Target, the Ssb-like OB fold domain-containing protein of a Candidatus Bathyarchaeota archaeon (possibly one domain of it): MPTPQPLEQERYQKKQQIDNLRFGMKGIDVKAKIVEVPPIKPGITRWGTECYVSNAMIADETGSIRLSLWNKQIDKVRVGDEVELTNCSVSRFAGQPQLRLRRKSTMSVINHLQREAS

Starting binder, a nanobody: QVQLQESGGGLVQPGGSLRLSCAASGSTSGIVIMGWYRQAPGKQRELVAAIITGSPTKYADSVKGRFTISRDNAKNTVYLQMNSLKPEDTAVYYCTASLLGERGDYWGQGTQVTVSS

This is the structural model for those sequences.
């Protein structure tokens, strides 16, 4: 699939390798493989509404990081999918970095197409 | 593309040890996962161990404490140290690799491990 090629788009957003992610980073773009999607856990938002979370693990050639997926985000991915994430932030969870999707973040699944189980 | 070559299989007595190796060659820069599966006669193929970049290694329950997977990133080679081998470990062992940008895994041709008196 053709991706945006203009240098201007690369100058506005910078892809990061996972081993470069540090607490407090924002505006992060990442391409990675989904390597684990644990069973969903029910929860309650700070506004009292029901939600579902899965603390997925994603990896590239350099490292792995937790990715929190909420509600319908969980249904969009399966283990083995490749995703492109934009405008993410790095937060702390249990002393470890975690990648979070924000309101303006995107998640695009790449190579999701073959559902055939052999 | 990627080619995977296993080595180190063979015949060993119960309680013995073997070390399997798997060298990856070709377009290996995108490898995210390498691991080992095994298939015994008449059984389904099962995961034995996997290394995921930057993540703790994973093991099947049946091999925890006896097998150790490791990787030499400079050589794109993974190893499976198999200690305290049992007859039920007898199987063909396959190396696998998963790459960023590709769906599905690459598989080696397999190496036979036989644990018998």
């Amino acid at each position: 699939m053709p991706t945006p090629q203009p240098l201007e788009q690369e100058r506005y957003q910078k892809k990061q390798q996972i081993d470069n992610l540090r607490f407090g980073m924002k505006g992060i773009d990442v391409k990675a493989k989904i390597v684990e999607v644990p069973p969903i856990k029910p929860g309650i938002t700070r506004w009292g509404t029901e939600c579902y979370v899965s603390n997925a693990m994603i990896a590239d050639e350099t490292g792995s990081i937790r990715l929190s997926l909420w509600n319908k985000q969980i249904d969009k991915v399966r283990v083995g999918d490749e995703v492109e994430l934009t405008n993410c932030s790095v937060s702390r969870f249990a002393g470890q970095p975690q990648l979070r999707l924000r309101r303006k973040s995107t998640m695009s699944v790449i190579n999701h197409l073959q559902r055939e189980a052999s | 593309q990627v080619q995977l070559q296993e080595s180190g299989g063979g015949l060993v007595q119960p309680g013995g040890s073997l070390r399997l190796s798997c060298a990856a060659s070709g377009s290996t820069s995108g490898i995210v996962i390498m691991g080992w599966y095994r298939q015994a006669p008449g059984k389904q193929r099962e995961l034995v161990a996997a290394i995921i970049t930057g993540s703790p290694t994973k093991y099947a329950d049946s091999v925890k404490g006896r097998f150790t997977i490791s990787r030499d990133n400079a050589k794109n080679t993974v190893y499976l140290q198999m200690n305290s081998l049992k007859p039920e470990d007898t199987a063909v062992y396959y190396c696998t690799a998963s790459l960023l940008g590709e769906r599905g895994d690459y598989w080696g041709q397999g190496t036979q491990v036989t644990v018998s008196s």

The site spans target strands bearing Lys33, Val35, Glu36, Asp60 and Glu82, and the turn from Glu61 to Gly63. All three binder CDR loops reach it. Numbering is sequential along each chain, not an antibody scheme. Every structure and change in binding here is predicted, not measured. Each mutant is made from the running best, initially the starting binder, and compared with it.

## Mutant 1

Problem: In binder CDR2, Thr53 lies against target Glu61, Thr62 and Gly63 and hydrogen-bonds to Ser64, while Lys58 forms a salt bridge with target Glu36. Does mutating both to Ile make a better binder?

Solution: No, a far worse one is predicted, with no reliable pose. Lost polar contacts may matter, but the pair cannot separate the two effects.

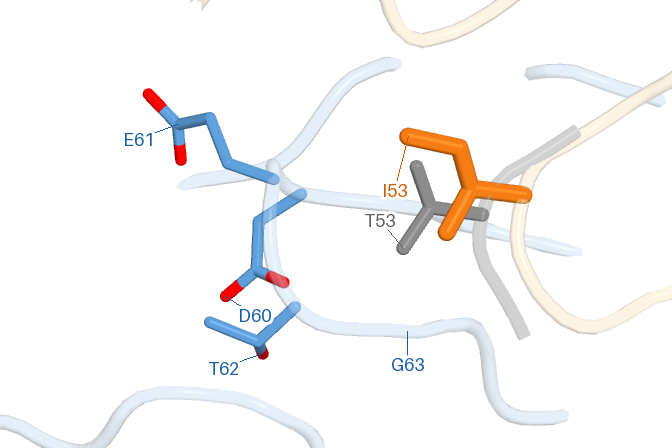
Binder Thr53 to Ile near target Asp60 to Gly63, with the old side chain gray, the new one orange and target residues blue. In every panel, a dashed line is a polar contact in that particular model; the description keeps to bonds found in a majority of the models.

## Mutant 2

Problem: Does binder Thr53 to Ile alone, beside that same target turn, disrupt association?

Solution: Yes, predicted association is disrupted, though less than with the pair, and the pose is uncertain. In this background, the turn may suit threonine's small, polar side chain better.

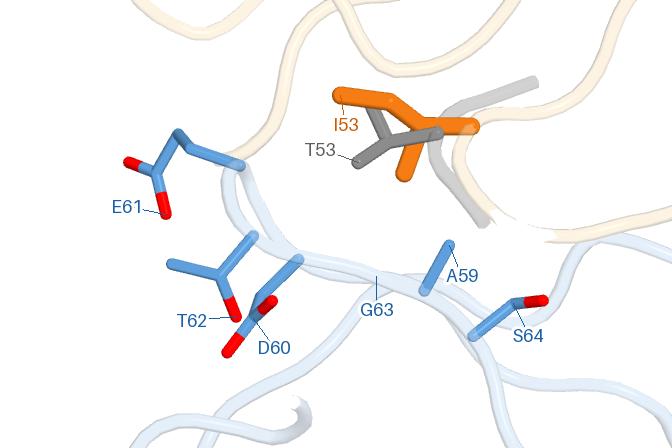
Binder Thr53 to Ile near target Ala59 to Ser64.

## Mutant 3

Problem: Binder Leu100, in CDR3, rests against target Lys31, Ala32, Lys33, Asp60 and Glu82. Would I regret ordering Leu100 to Thr, binding-wise?

Solution: Probably; predicted binding gets much worse, and no dependable pose emerges. Charged residues also have hydrocarbon stretches, which short, polar threonine likely covers poorly.

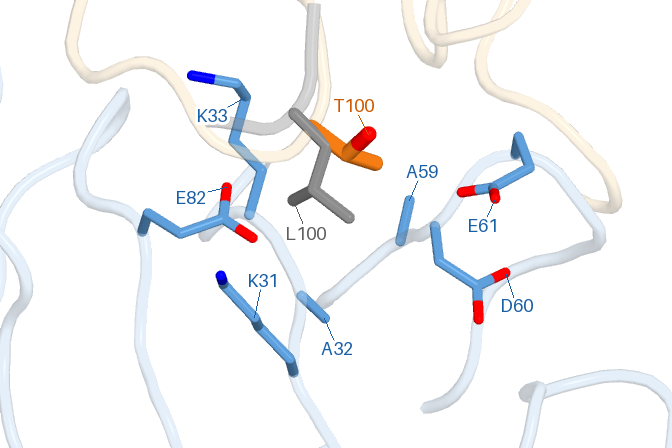
Binder Leu100 to Thr among target Lys31, Lys33, Asp60 and Glu82.

## Mutant 4

Problem: Binder Ser55, in CDR2, only grazes target Ser64. Does Ser55 to Asn strengthen, weaken or preserve binding?

Solution: It strengthens binding, by this estimate, and joins the running best. Asn55 has no consistent target contact. However, binder Thr53 trades its contact with target Thr62 for hydrogen bonds to the Asp60 and Gly63 backbones, and binder Val32 reaches target Lys33. Asparagine may act indirectly, by adjusting the loop.

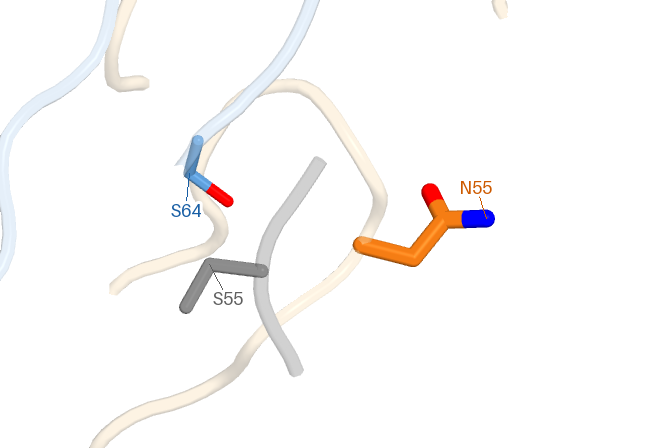
Binder Ser55 to Asn near target Ser64.

## Mutant 5

Problem: Binder Leu100 now touches target Ala32, Lys33, Asp60 and Glu82, while binder Tyr106 has no lasting target contact. Do Leu100 to Val and Tyr106 to Ile make a better binder?

Solution: No, a worse one is predicted. Val100 reaches only target Asp60 and Glu61, and Ile106 makes no regular contact. Valine looks too short, although the second mutation may contribute.

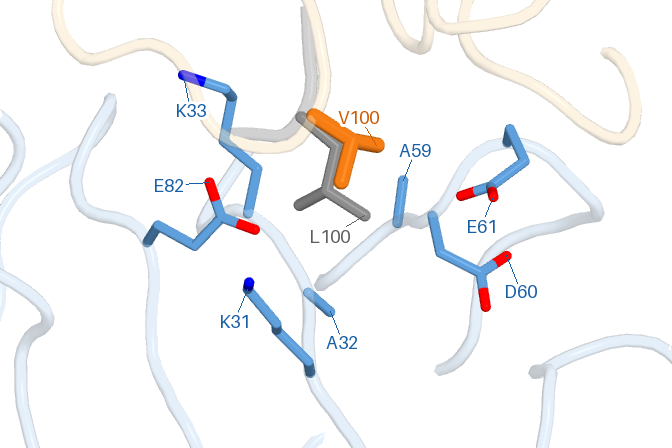
Binder Leu100 to Val near target Lys33, Asp60, Glu61 and Glu82.

## Mutant 6

Problem: Binder Val32, in CDR1, nestles against target Lys33, Ala59 and Asp60. Does Val32 to Lys disrupt association?

Solution: Yes, severely, in the prediction, and the binder finds no convincing pose. Despite the nearby acid, a long, charged side chain probably fits badly here.

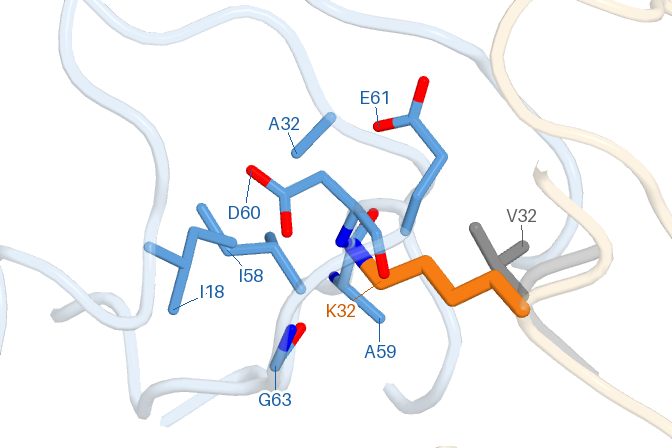
Binder Val32 to Lys, laid onto the earlier pose, near target Ala59, Asp60 and Glu61.

## Mutant 7

Problem: Binder Ile31, in CDR1, brushes target Glu61, and binder Leu100 covers the target patch between Lys33 and Asp60. Would I regret ordering Ile31 to Phe with Leu100 to Pro?

Solution: Probably; predicted binding falls sharply, leaving no trustworthy pose. Proline could shrink that coverage and constrain CDR3, but neither mutation is isolated.

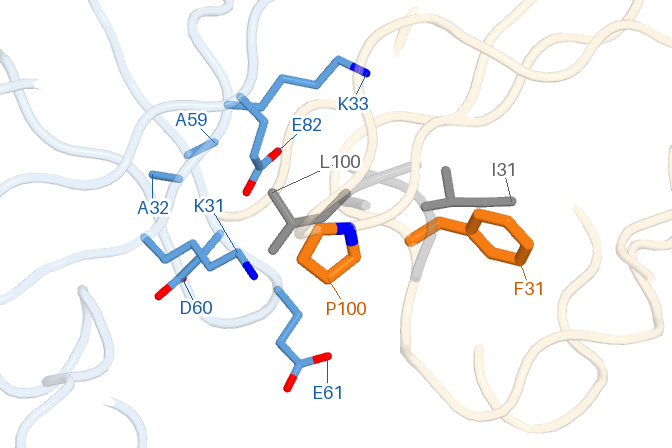
Binder Leu100 to Pro and Ile31 to Phe near target Lys33, Asp60 and Glu61.

## Mutant 8

Problem: Does binder Val32 to Ala, at the contact with target Lys33, Ala59 and Asp60, strengthen, weaken or preserve binding?

Solution: It greatly weakens binding, by this estimate, and the pose is unresolved. With both lysine and alanine faring badly, the spot seems to need valine's moderate nonpolar bulk.

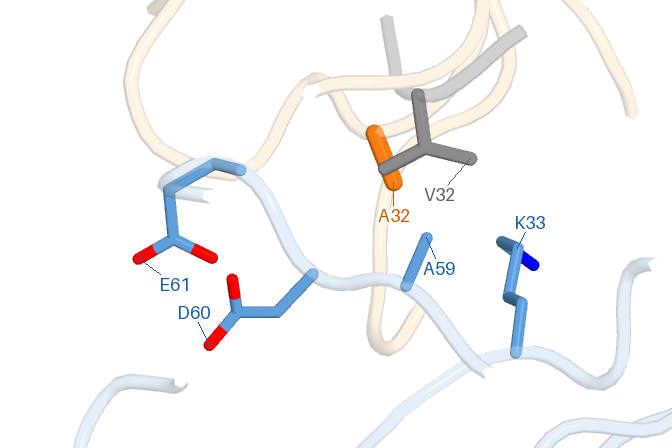
Binder Val32 to Ala near target Lys33, Ala59 and Asp60.

## Mutant 9

Problem: Binder Gly30, in CDR1, lies just within reach of target Glu61. Does Gly30 to Arg make a better binder?

Solution: No, it is predicted to be about the same, so Gly30 stays. Arg30 meets Glu61 and forms a salt bridge, while binder Thr53 regains target Thr62 but loses its hydrogen bond to Gly63. These shifts may cancel, and salt bridges at an interface's edge often add little.

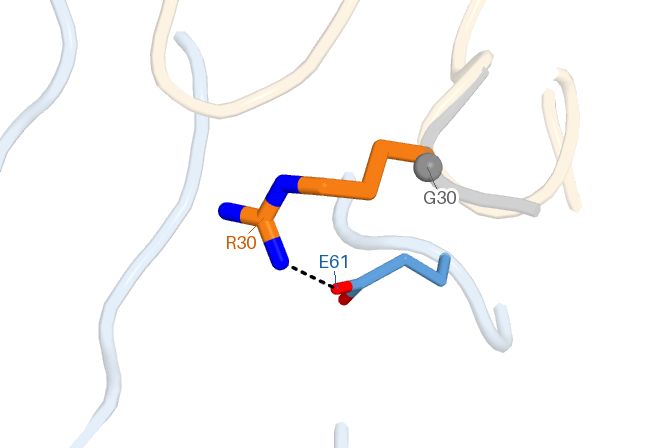
Binder Gly30 to Arg beside target Glu61.

## Mutant 10

Problem: Binder Pro56, in CDR2, leans on target Met57. Does Pro56 to Leu disrupt association?

Solution: No, predicted association is essentially unaffected, and Pro56 stays. Leu56 also touches Met57, so either nonpolar residue seems adequate. Elsewhere, binder Thr53 and Leu100 gain contact with target Asp60 and Lys31 respectively, while binder Val32 and Leu100 lose target Lys33.

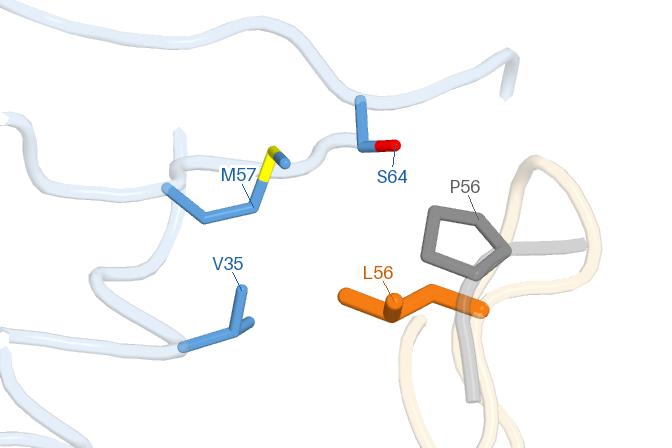
Binder Pro56 to Leu near target Val35, Met57 and Ser64.

## Mutant 11

Problem: Binder Thr53 touches target Glu61 and Gly63 and hydrogen-bonds to Asp60, Gly63 and Ser64. Binder Leu100 contacts target Ala32, Lys33, Asp60 and Glu82. Would I regret ordering Thr53 to Ile with Leu100 to Phe?

Solution: No, predicted binding improves, and both mutations enter the running best. Ile53 lies along target Glu61 to Gly63, keeping only the backbone hydrogen bond to Ser64. Phe100 gains target Lys31 and Glu61, though it and binder Ser98 lose packing against Lys33. The broad ring may cover this patch better. Ile53 alone hurt earlier, but that was without Asn55, so neither mutation can take sole credit.

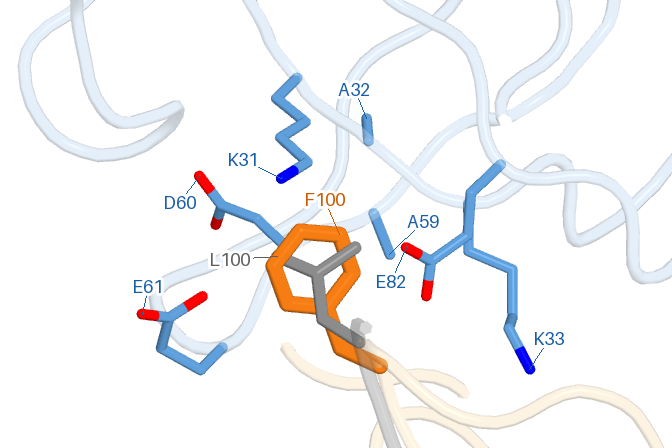
Binder Leu100 to Phe among target Lys31, Ala32, Asp60, Glu61 and Glu82.

## Mutant 12

Problem: Binder Ser98, in CDR3, makes glancing contact with target Lys33. Does Ser98 to Arg strengthen, weaken or preserve binding?

Solution: It weakens binding greatly, by this estimate, with no credible pose. Arginine may crowd the interface and repel Lys33.

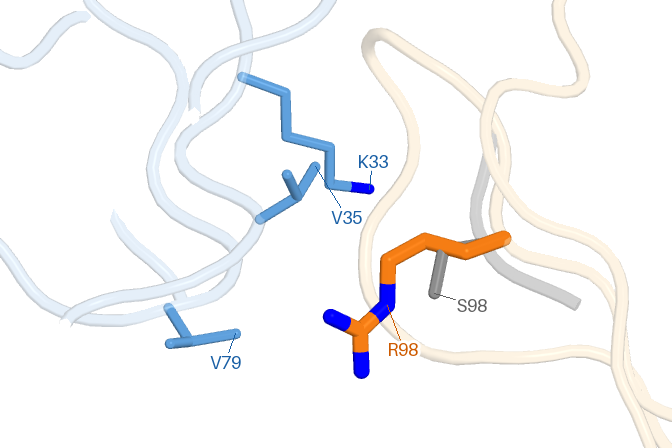
Binder Ser98 to Arg near target Lys33, Val35 and Val79.

## Mutant 13

Problem: Binder Asp105, in CDR3, has a backbone hydrogen bond with target Arg115. Does Asp105 to Lys make a better binder?

Solution: No, a worse one is predicted. The binder adopts a different pose, where Lys105 forms a salt bridge with target Glu50. Reversing the charge near Arg115 may disfavor the earlier arrangement.

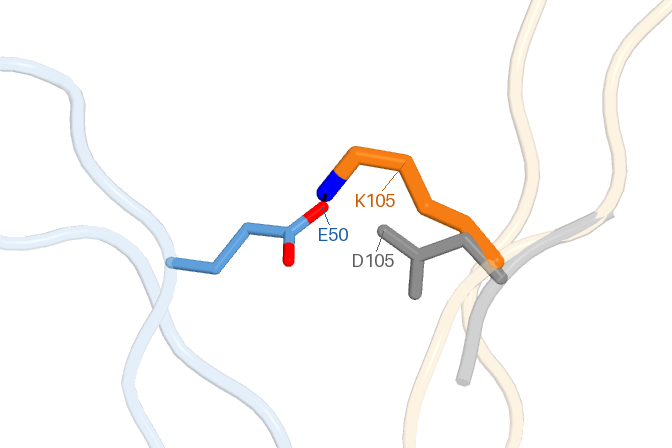
Binder Asp105 to Lys near target Glu50, with the old binder laid onto the new pose.

## Mutant 14

Problem: Binder Glu102, in CDR3, has a backbone hydrogen bond with target Lys33 and a salt bridge with Arg115. Does Glu102 to Lys disrupt association?

Solution: No, predicted association is about the same, and Glu102 stays. Lys102 keeps the backbone bond and loses the salt bridge, suggesting that the bridge contributes little.

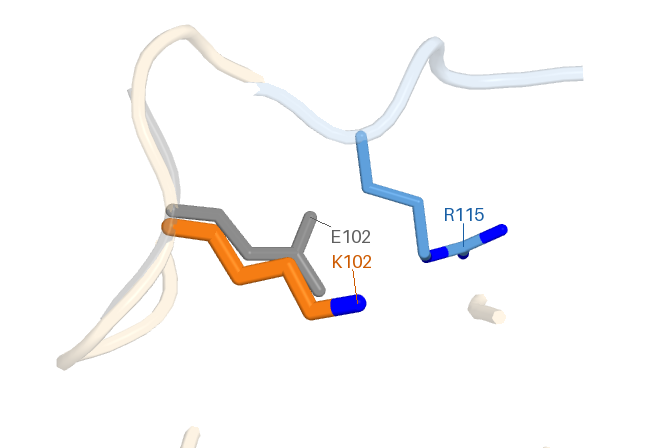
Binder Glu102 to Lys near target Arg115.

## Mutant 15

Problem: Binder Ile52, in CDR2, sits against target Val35. Would I regret ordering Ile52 to Pro?

Solution: Probably; predicted binding gets far worse, with no settled pose. Proline likely sacrifices nonpolar contact and distorts the backbone leading to binder Ile53.

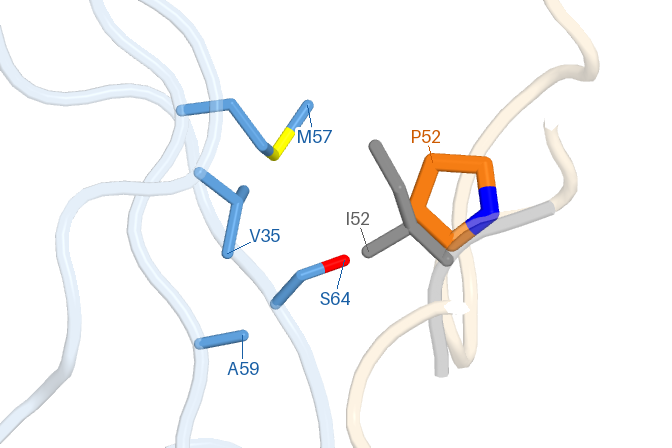
Binder Ile52 to Pro near target Val35, Met57, Ala59 and Ser64.

## Mutant 16

Problem: Binder Leu99, in CDR3, has a backbone hydrogen bond with target Lys33, and binder Phe100 covers target Lys31, Ala32, Asp60, Glu61 and Glu82. Do Leu99 to Glu and Phe100 to Tyr strengthen, weaken or preserve binding?

Solution: They weaken it greatly, by this estimate, and the pose is unreliable. The added charge might unsettle CDR3, or the hydroxyl might lack room; the pair cannot distinguish these.

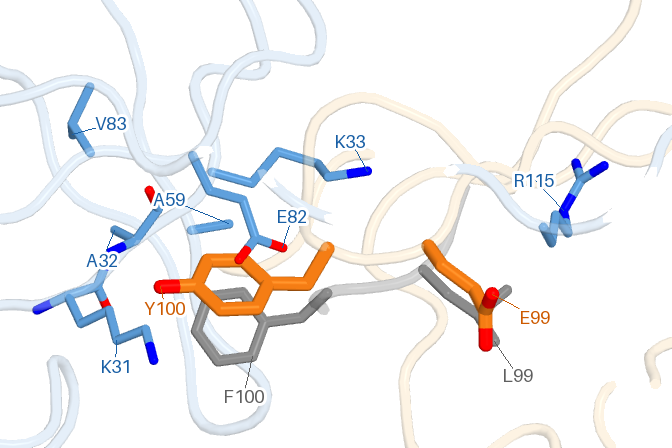
Binder Phe100 to Tyr and Leu99 to Glu, laid onto the earlier pose, near target Lys31, Lys33 and Glu82.

## Mutant 17

Problem: Binder Leu99 and Glu102 both have backbone hydrogen bonds with target Lys33, and Glu102 pairs with target Arg115. Do Leu99 to Asn and Glu102 to Leu make a better binder?

Solution: No, a much worse one is predicted, without a dependable pose. Position 102 tolerated lysine, and both mutants with a polar residue at 99 fared badly. Leu99 may therefore support the loop, although it is never mutated alone.

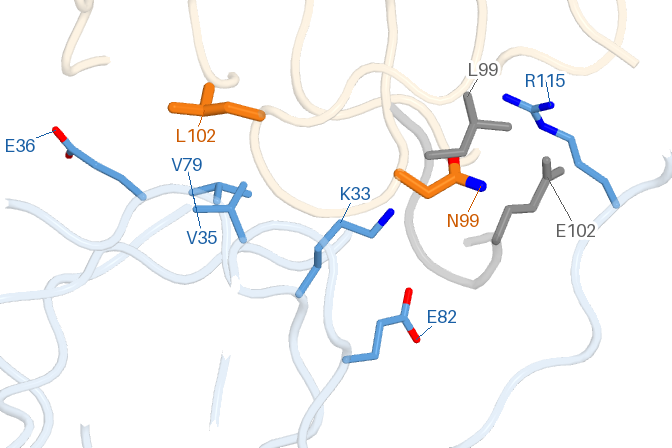
Binder Glu102 to Leu and Leu99 to Asn, laid onto the earlier pose, near target Lys33, Glu82 and Arg115.

## Mutant 18

Problem: Binder Lys58 now only skims target Glu36. Does Lys58 to Ile disrupt association?

Solution: No, predicted association is strongly promoted, and Ile58 joins the running best. It rests against Glu36, perhaps on that residue's hydrocarbon portion. The same mutation deepened the loss in Mutant 1, where it replaced a salt bridge. Here that bridge is already gone, which may explain the reversal.

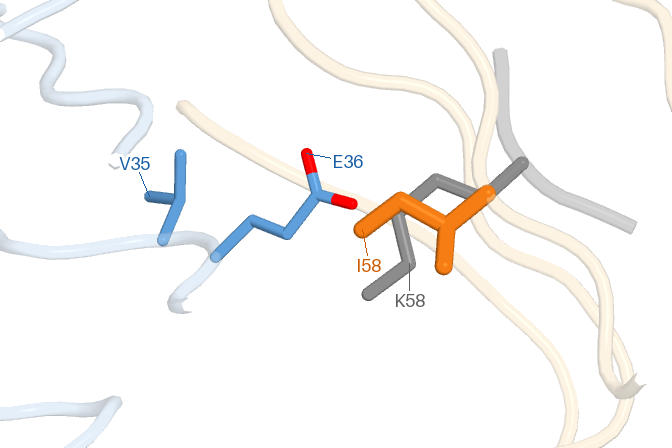
Binder Lys58 to Ile beside target Val35 and Glu36.

## Mutant 19

Problem: Binder Phe100 spans target Lys31, Ala32, Asp60, Glu61 and Glu82. Would I regret ordering Phe100 to Lys?

Solution: Probably; predicted binding gets much worse, and no clear pose remains. The nearby acids apparently cannot compensate for losing a broad nonpolar surface, and target Lys31 may repel the new charge.

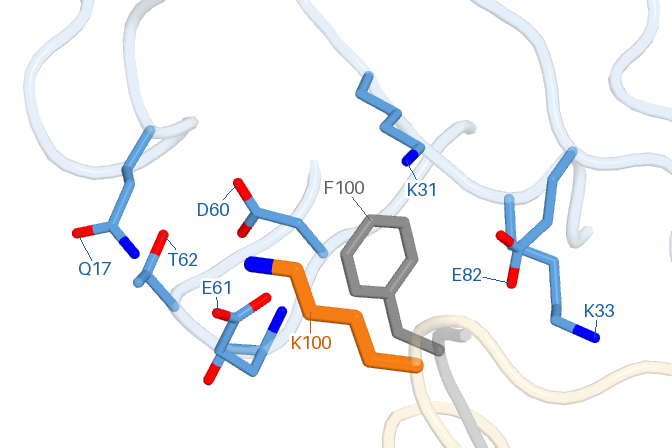
Binder Phe100 to Lys, laid onto the earlier pose, near target Lys31, Asp60, Glu61 and Glu82.

## What the target wants

The best design overall is Mutant 18, carrying Thr53 to Ile, Ser55 to Asn, Lys58 to Ile and Leu100 to Phe. It is predicted to bind far better than the start, with a confidently modelled interface.

Final binder: QVQLQESGGGLVQPGGSLRLSCAASGSTSGIVIMGWYRQAPGKQRELVAAIIIGNPTIYADSVKGRFTISRDNAKNTVYLQMNSLKPEDTAVYYCTASLFGERGDYWGQGTQVTVSS

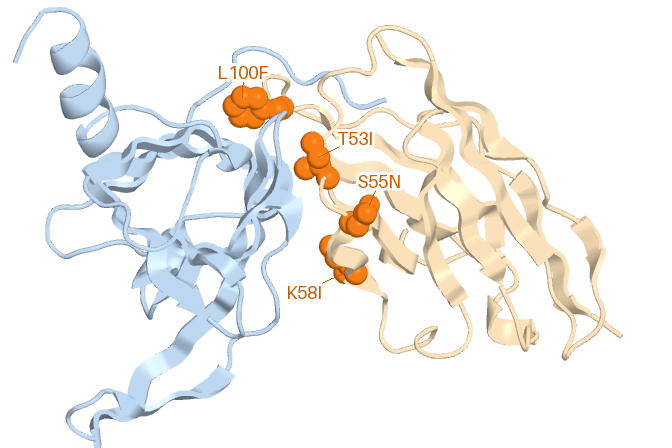
The final complex, with the target pale blue, the binder pale orange and side chains that differ from the start as orange spheres.

The predictions favor nonpolar coverage of this heavily charged surface. Binder position 100 suits a large hydrophobic side chain between target Lys31, Asp60 and Glu82, and position 32 suits valine against target Ala59 and Asp60. Binder Ile33 and Ile52 cover target Val35, while proline or leucine at 56 meets target Met57. Backbone hydrogen bonds link binder positions 99 and 102 to target Lys33, 101 to Glu82, and 53 to Ser64.

Context matters: isoleucine is favored at binder position 53 alongside Asn55 and Phe100, and at 58 once the salt bridge to target Glu36 has lapsed. The predictions discourage small residues or lysine at binder positions 32 and 100, proline at 52, arginine at 98, lysine at 105 and, less certainly, polar residues at 99. Adding or removing a peripheral salt bridge, as at 30 and 102, makes little predicted difference.